# Designing a minibinder for 3-hydroxyisobutyrate dehydrogenase

Our target is 3-hydroxyisobutyrate dehydrogenase from rosids.

Target sequence: MKKYSDMGVSTKQTPFEVAEASDVVITMLPSSSHVLNVYNGPDGLLQGGDLLTPQLFIDSSTIDPQTSRKLAVSVSNCILKEKKENWENPVMLDAPVSGGVVAAEAGSLTFMVGGSEDVYLAAKSLLLSMGKNTIFCGGPGNGSVAKICNNLAMAISMLGLSEALALGQSLGITASTLTKIFNSSSARCWSRY

Starting binder: MKKKDSLKKKKIAIIFMTEDGIVIFNPKDDDGDPLSPKNFKKLKKLFNFGLELAAQLKADEDD

Folding the sequences together gives this model.
Amino acid sequence: MKKYSDMGVSTKQTPFEVAEASDVVITMLPSSSHVLNVYNGPDGLLQGGDLLTPQLFIDSSTIDPQTSRKLAVSVSNCILKEKKENWENPVMLDAPVSGGVVAAEAGSLTFMVGGSEDVYLAAKSLLLSMGKNTIFCGGPGNGSVAKICNNLAMAISMLGLSEALALGQSLGITASTLTKIFNSSSARCWSRY
Amino acid sequence: MKKKDSLKKKKIAIIFMTEDGIVIFNPKDDDGDPLSPKNFKKLKKLFNFGLELAAQLKADEDD
Repeated sequence: MKKYSDMGVSTKQTPFEVAEASDVVITMLPSSSHVLNVYNGPDGLLQGGDLLTPQLFIDSSTIDPQTSRKLAVSVSNCILKEKKENWENPVMLDAPVSGGVVAAEAGSLTFMVGGSEDVYLAAKSLLLSMGKNTIFCGGPGNGSVAKICNNLAMAISMLGLSEALALGQSLGITASTLTKIFNSSSARCWSRY
Repeated sequence: MKKKDSLKKKKIAIIFMTEDGIVIFNPKDDDGDPLSPKNFKKLKKLFNFGLELAAQLKADEDD
């Protein structure tokens, strides 16, 4: 039963209508194409570009850095409907979070944030209300770069672990014994490289 | 000088995806107080929920 899939679902609200009612919009979508559609598609977040209400967009989706950078430019080219002190235009941060396995086990999320540093600092307390840590990664798209690099490192580590377990089992050591060894030495040290 | 630190009392919306389409959550219906203890708890829950949904849609179907 998917109780939460029905919670707050508004088939009558479009991204454009949400933007009209919001100062800050956070997106967490499964792919670059979903992000592009929600931002630039029909009734998208940026449809009111010359009179845009939100001052800040934070995309925490895991997408390619090129898409993050193009969206940041598109957002910054929009015009704020109502001037806000020290916000000359709407801005975007790419702020993906640390991997799901770590989040599920430790309950700690780290935002990897790309964009202008002054906007990151302005958003930091909001991000910390949703996660445990933030890391400023540099200009637009660099949060997405950091995320992809982190995913690659994890994938290679998982491949290495799988190969090591297969070798050990073929040579007569159980996976449980090898796992104890890795957790007490090798597997724990991999995050240090 | 932290003139861009002021996101207090800003209206926040979260957009994420389910199997049936996008879902929009407004943690407060225009009360504009995202910093109250009630709003912080609700915002964190919604963000974590959306993060889990996005991960499920992406990872398990077509790696």

Every structure and binding outcome we discuss is a computed prediction, and none comes from an assay.

## The helix and the strands

Our first edit, phenylalanine 49 to isoleucine in the binder's helix, is worth a look, because it improves predicted binding. Phe49 rests against the target's Tyr4, while Ile49 reaches both Tyr4 and Met7. The smaller, branched side chain may fit this hydrophobic patch more comfortably. This variant becomes our working design, the one we edit and compare against.

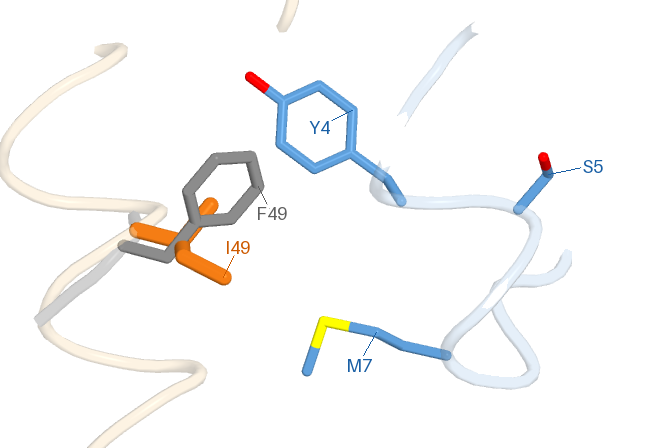
Phenylalanine 49 to isoleucine near target Tyr4, Ser5 and Met7, with the old side chain gray, the new one orange and target residues blue. Dashes in these pictures mark polar contacts in a single prediction; the text goes by what most predictions agree on, which may be fewer bonds.

For predicted binding, phenylalanine 25 to arginine is inconsequential. On the binder's second strand, the ring lies against target Tyr4 and Val9, whereas arginine only grazes Met7, Gly8 and Val18. Those particular ring contacts seem dispensable, at least with a long side chain in their place. We keep phenylalanine.

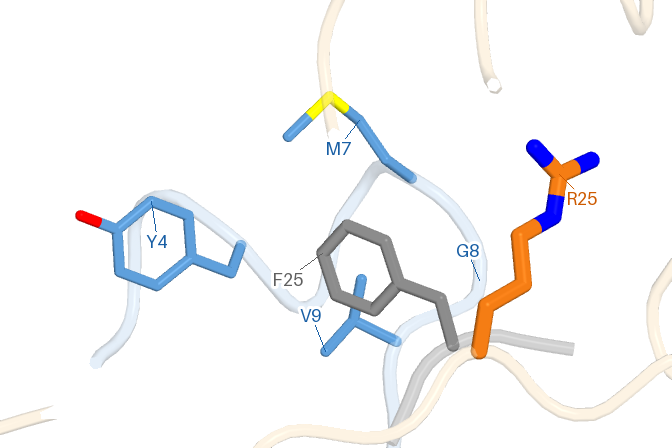
Phenylalanine 25 to arginine, with target Tyr4, Met7, Gly8 and Val9.

Applied together, phenylalanine 16 to arginine and phenylalanine 47 to leucine are predicted to be severely detrimental. Phe16, on the binder's first strand, has little target contact to lose. Phe47, on its helix, fills a largely hydrophobic pocket lined by target Ile26, Met28, Ser60, Val97, Leu109, Phe111 and Met130. Leucine may underfill it, but the variant yields no reliable complex to inspect, and either edit could be responsible. We drop both.

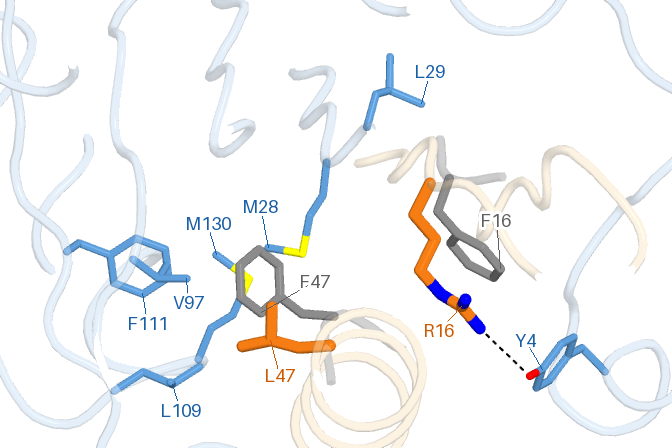
Phenylalanine 47 to leucine and phenylalanine 16 to arginine, with target Tyr4, Met28, Val97, Leu109 and Phe111.

Now take leucine 7 to threonine, lysine 44 to glutamine, isoleucine 49 to arginine and glutamate 52 to phenylalanine. Predicted affinity stands below that of the working design. In the binder's opening loop, Thr7 gives up leucine's hold on target Val24, Trp87 and Ala123. On the helix, Arg49 loses target Met7 and brings a positive charge near target Lys3. Gln44 and Phe52 keep their partners, target Met130 and Val101. Lost packing and repulsion are both plausible causes, and none of these edits stays.

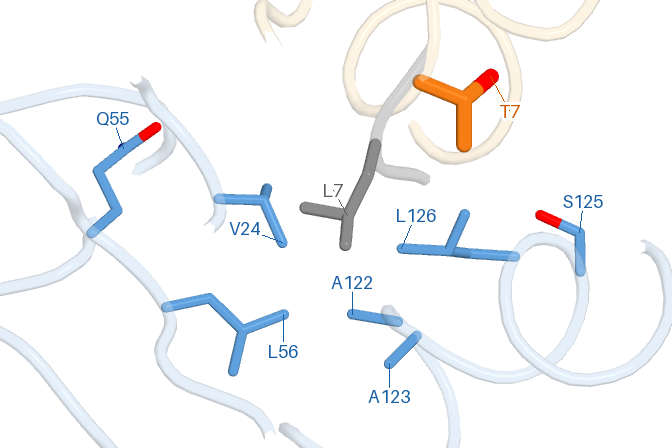
Leucine 7 to threonine, with target Val24, Leu56, Ala122, Ala123 and Leu126.

There is reason to expect that alanine 13 to leucine makes binding weaker. This first-strand residue pairs with target Val24 and Ile26 through backbone hydrogen bonds. Leucine preserves them and adds contact with target Val18 and Val25, but the binder's Met17 loses target Leu29. Perhaps the extra bulk shifts the strand, so we stay with alanine.

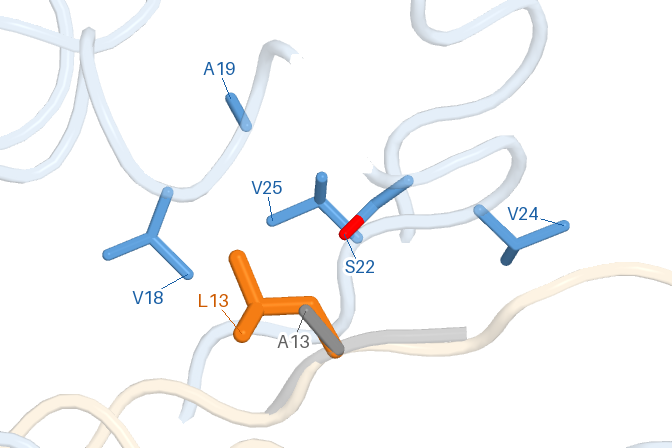
Alanine 13 to leucine, with target Val18, Ala19, Ser22, Val24 and Val25.

The pair valine 23 to arginine and alanine 54 to serine deserves a look, because it improves modelled binding. On the second strand, valine touches only target Val9, while the longer arginine also spans Tyr4 and Thr11. On the helix, serine turns alanine's simple contact with target Met28 into a hydrogen bond to its backbone, and meets Pro30 as well. Either edit could supply the gain, and both enter the working design.

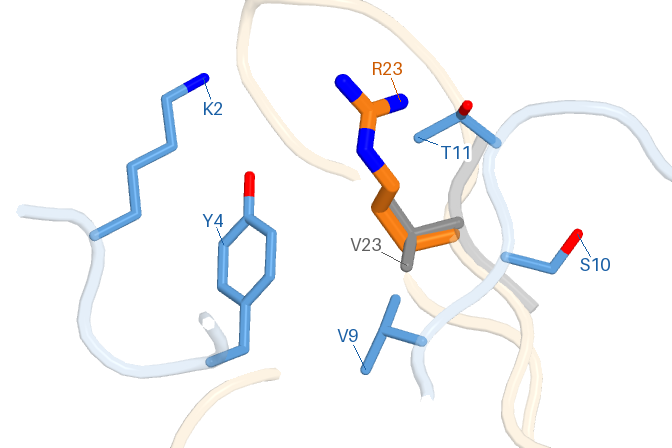
Valine 23 to arginine, with target Lys2, Tyr4, Val9, Ser10 and Thr11.

## The loops and the second strand

For predicted binding, aspartate 20 to isoleucine is very harmful. Asp20 sits in the turn between the binder's strands and forms a salt bridge with target Lys2. Isoleucine finds no lasting partner, and the nearby binder residues Ile22 and Arg23 lose contacts too. Aspartate suits tight turns, so it may be shaping this one as well as supplying a charge. We keep it.

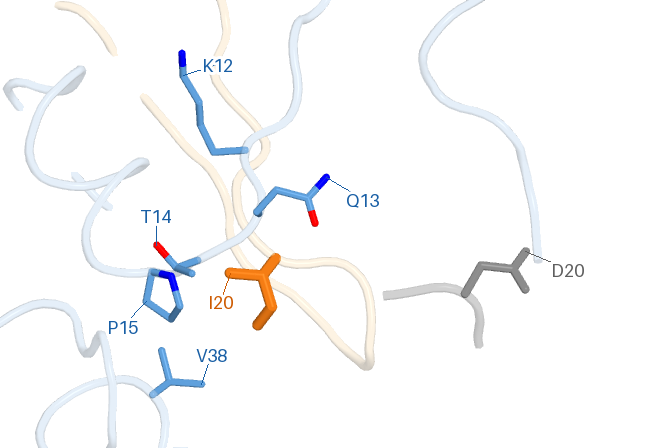
Aspartate 20 to isoleucine, with the old binder laid onto the new pose near target Lys12, Gln13, Thr14 and Pro15.

Applied as a set, methionine 1 to glycine, asparagine 26 to glutamate, phenylalanine 40 to leucine and leucine 46 to alanine are predicted to be beneficial. Position 1 has little contact either way, and Glu26, just past the second strand, keeps asparagine's hydrogen bond to target Gln13. On the helix, Leu40 retains target Ser129 but loses Leu126, and Ala46 largely withdraws from target Tyr4, Met7 and Val9.

Meanwhile, the binder's Lys4 gains a salt bridge to target Asp118, and its Phe25 reaches target Met7. Trimming bulk may let neighbors settle, though we cannot credit any single edit. The whole set joins the working design.

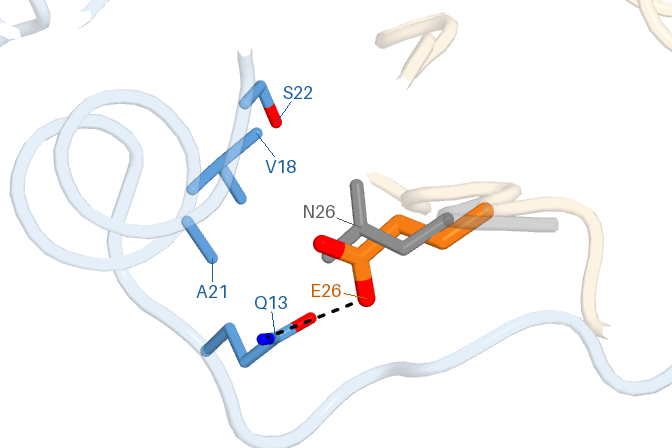
Asparagine 26 to glutamate, with target Gln13, Val18, Ala21 and Ser22.

Predicted affinity after isoleucine 22 to methionine stands about level with that of the working design. Both second-strand side chains lean on target Pro15, and methionine also reaches Thr14. Either hydrophobic residue appears adequate, so isoleucine stays.

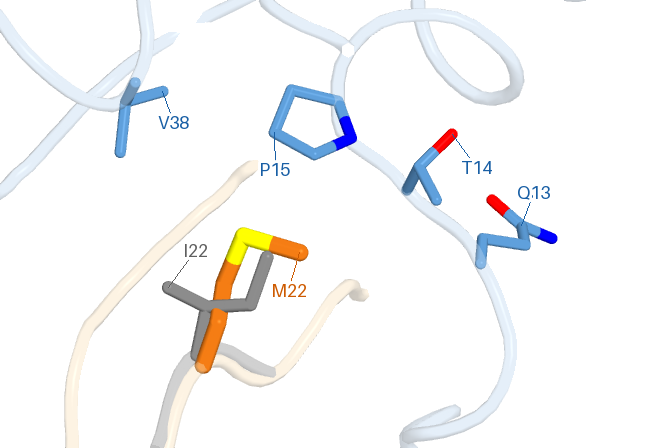
Isoleucine 22 to methionine, with target Gln13, Thr14, Pro15 and Val38.

There is reason to expect that phenylalanine 25 to glycine makes binding much weaker. The ring's contacts with target Met7 and Val9 all but vanish, and the binder's Met17, Ile22 and Arg23 each lose a partner. Remember that arginine is tolerated here in an earlier working design. The likely problem is having no side chain at all, which leaves a gap and loosens the strand. Phe25 remains.

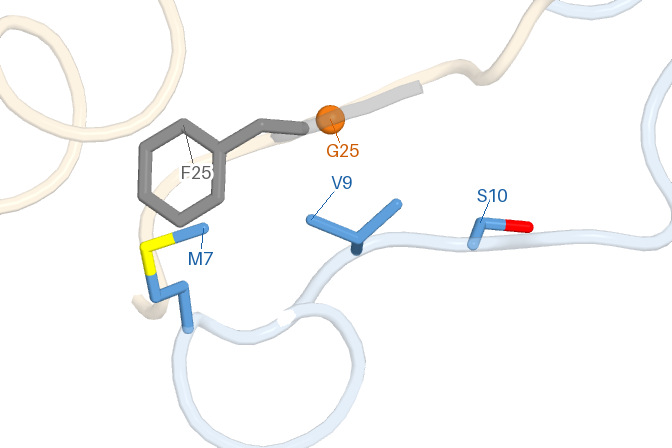
Phenylalanine 25 to glycine, with target Met7, Val9 and Ser10.

## Along the helix and across the interface

Glycine 50 to alanine is worth a look, because it hardly moves predicted binding. The added methyl group on the helix settles against target Met28, which glycine only brushes, while the binder's Ser54 loses target Pro30. These changes may offset each other, and we keep glycine.

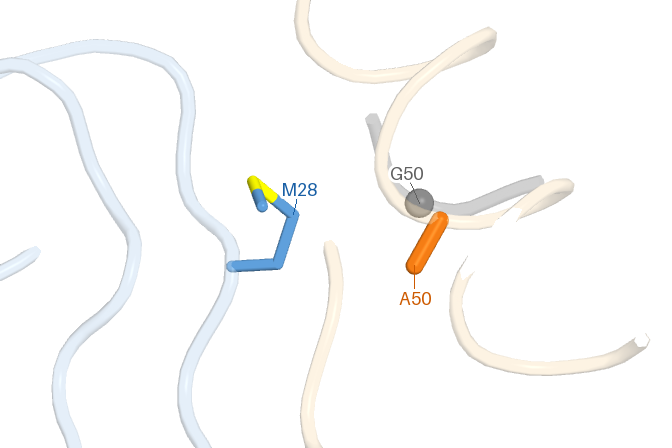
Glycine 50 to alanine, with target Met28.

For modelled binding, the combination of lysine 2 to methionine and glutamate 52 to lysine is harmful. Binder position 2 is marginal to the interface in both forms. Lys52 still touches target Val101, but reversing the charge removes the salt bridge to target Lys3, and escaping the like charge of target Glu105 apparently does not compensate. The binder's Lys4 also loses its bridge to target Asp118, so the cost may be shared. Neither edit is kept.

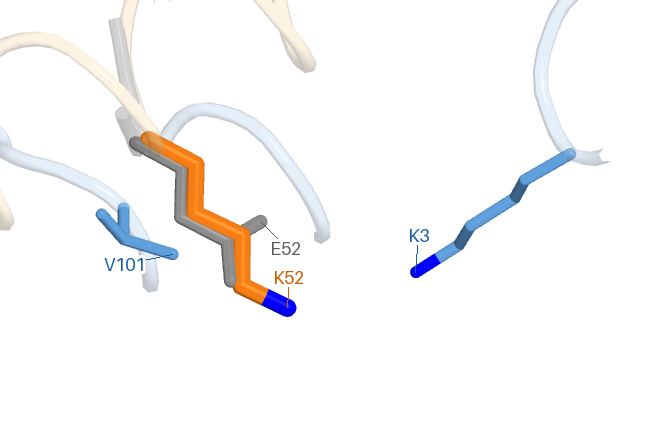
Glutamate 52 to lysine, with target Lys3 and Val101.

Applied together, lysine 11 to isoleucine, isoleucine 15 to lysine, phenylalanine 25 to tyrosine and glutamate 61 to proline are predicted to be strongly detrimental. Ile11 loses the backbone hydrogen bonds to target Asp23 and Val24 that lead into the first strand. Within that strand, Ile15 pairs with the backbone of target Ile26 and Met28 and nestles among Pro15, Val18, Val25, Val38 and Leu45. Lysine, poorly suited to such oily surroundings, gives all this up.

Tyr25 also leaves target Met7 and Val9, while position 61, near the helix's end, stays peripheral. Disrupted strand pairing is a likely cause, and we discard the set.

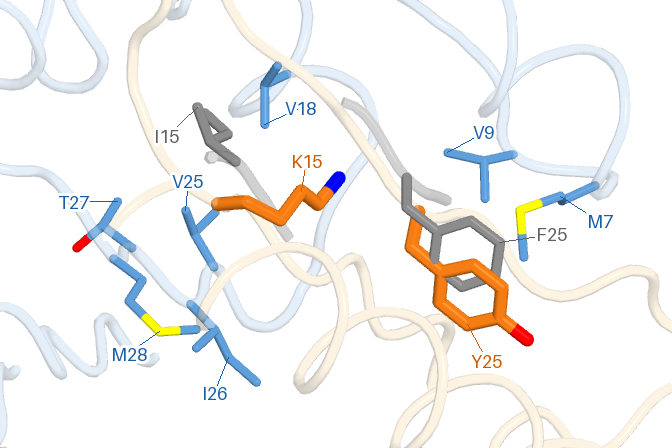
Isoleucine 15 to lysine and phenylalanine 25 to tyrosine, with target Met7, Val9, Val18, Val25, Ile26 and Met28.

Predicted affinity after aspartate 5 to glycine and leucine 7 to tyrosine stands below that of the working design. Asp5 has only glancing contacts to lose. Tyr7 keeps leucine's partners, target Val24, Leu56, Ala122 and Ala123, and adds a hydrogen bond to the Ala122 backbone. Yet the binder's Lys3 and Lys4 lose their hydrogen bonds to target Asn86. A bulkier ring or a more flexible backbone may unsettle the loop, so neither edit goes forward.

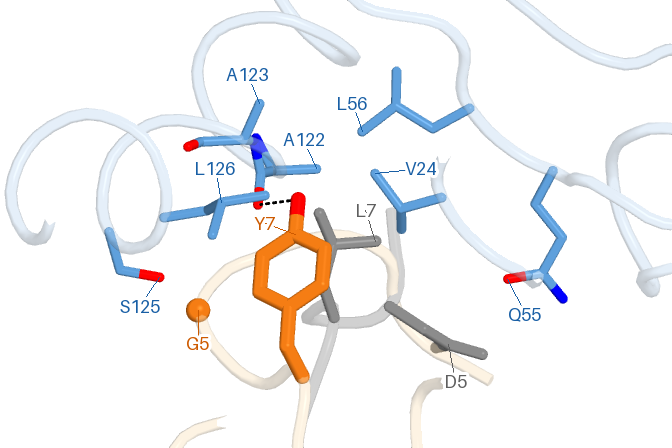
Leucine 7 to tyrosine and aspartate 5 to glycine, with target Val24, Leu56, Ala122 and Ala123.

There is reason to expect that asparagine 48 to tryptophan makes binding weaker. Asparagine hydrogen-bonds to the backbone of target Ala104. Tryptophan bonds to the Met130 backbone instead and spreads across Ala104, Gly107 and Leu109. Further along the binder's helix, Ser54 trades its hydrogen bond from target Met28 to Leu29 and loses Pro30, suggesting that the large ring nudges the helix aside. Asparagine stays.

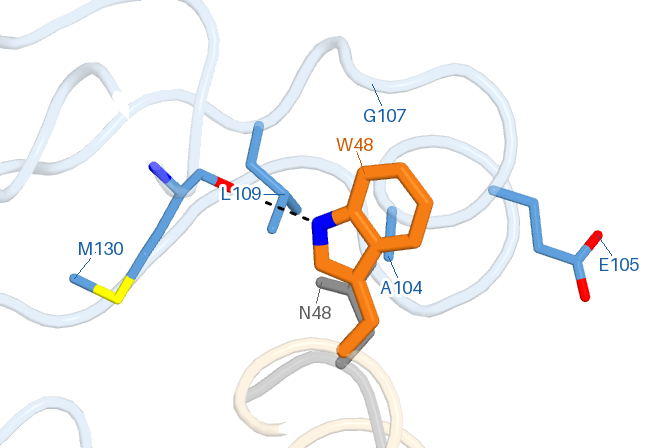
Asparagine 48 to tryptophan, with target Ala104, Glu105, Gly107, Leu109 and Met130.

The pair isoleucine 49 to aspartate and leucine 51 to aspartate merits a look, because it impairs predicted binding. Asp49 abandons target Tyr4 and Met7, while Asp51 keeps target Met28 but loses Val97 and Leu109. Short, charged side chains prefer water and probably make poor partners for these hydrophobic surfaces. The working design is unchanged.

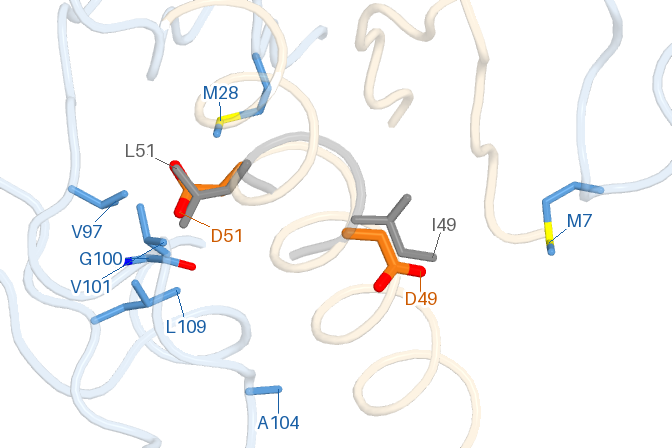
Leucine 51 to aspartate and isoleucine 49 to aspartate, with target Met7, Met28, Val97 and Leu109.

For predicted binding, combining phenylalanine 47 to tyrosine, leucine 51 to tyrosine, glutamate 52 to serine and leucine 53 to lysine is very harmful. Tyr47 hydrogen-bonds to target Ser60 but loses Val97. Tyr51 leaves target Met28 and Leu109 for Gly100, Val101 and Ala104. Ser52 forfeits the salt bridge to target Lys3, while Lys53 gains a hydrogen bond to target Tyr4. The new bonds seem not to repay the disturbed packing and lost charge pair, and we keep none of these edits.

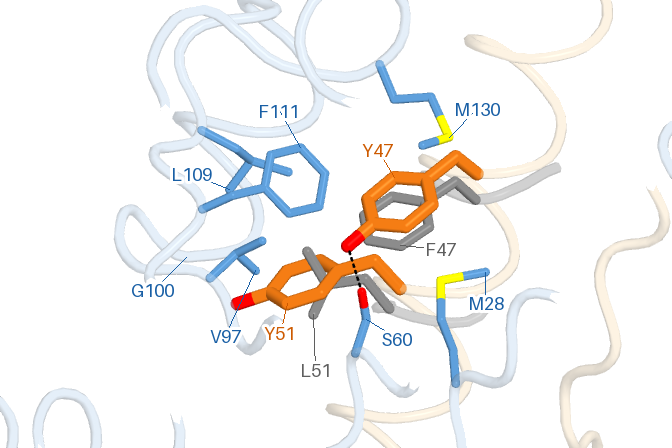
Phenylalanine 47 to tyrosine and leucine 51 to tyrosine, with target Met28, Ser60, Val97, Gly100 and Leu109.

## The whole interface

The best design overall is the variant that introduces Gly1, Glu26, Leu40 and Ala46, on top of Ile49, Arg23 and Ser54. It is predicted to bind far better than the starting binder, with a confidently modelled interface.

Final binder: GKKKDSLKKKKIAIIFMTEDGIRIFEPKDDDGDPLSPKNLKKLKKAFNIGLELSAQLKADEDD

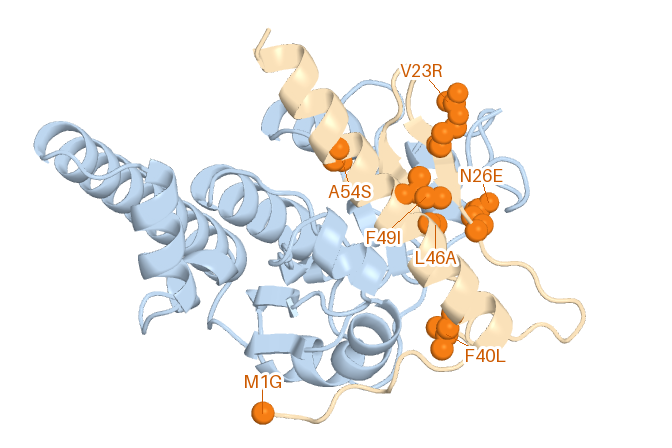
The final complex, with the target pale blue, the binder pale orange and side chains that differ from the start as orange spheres.

So what does this target want? The predictions favor a binder whose residues 11 to 15 pair with the target backbone from Asp23 to Met28, with a small alanine at 13 and a hydrophobic isoleucine at 15. They favor Phe47 and Leu51 in the pocket around target Met28, Val97 and Leu109, Ile49 against target Tyr4 and Met7, and Leu7 beside target Val24. Binder position 25 appears to need a substantial side chain, while 22 and 50 tolerate conservative changes.

Around that core, the predictions favor acidic binder residues at 20 and 52, able to pair with target Lys2 and Lys3, along with Lys4 facing target Asp118. They also favor the binder's long Arg23 and its compact hydrogen-bond donors Asn48 and Ser54. Several of these preferences rest on grouped edits, so they remain inferences.

The predictions argue against charges on the hydrophobic patches, glycine at 25, isoleucine in the turn at 20, and extra bulk at 13 or 48, even where that bulk adds contacts.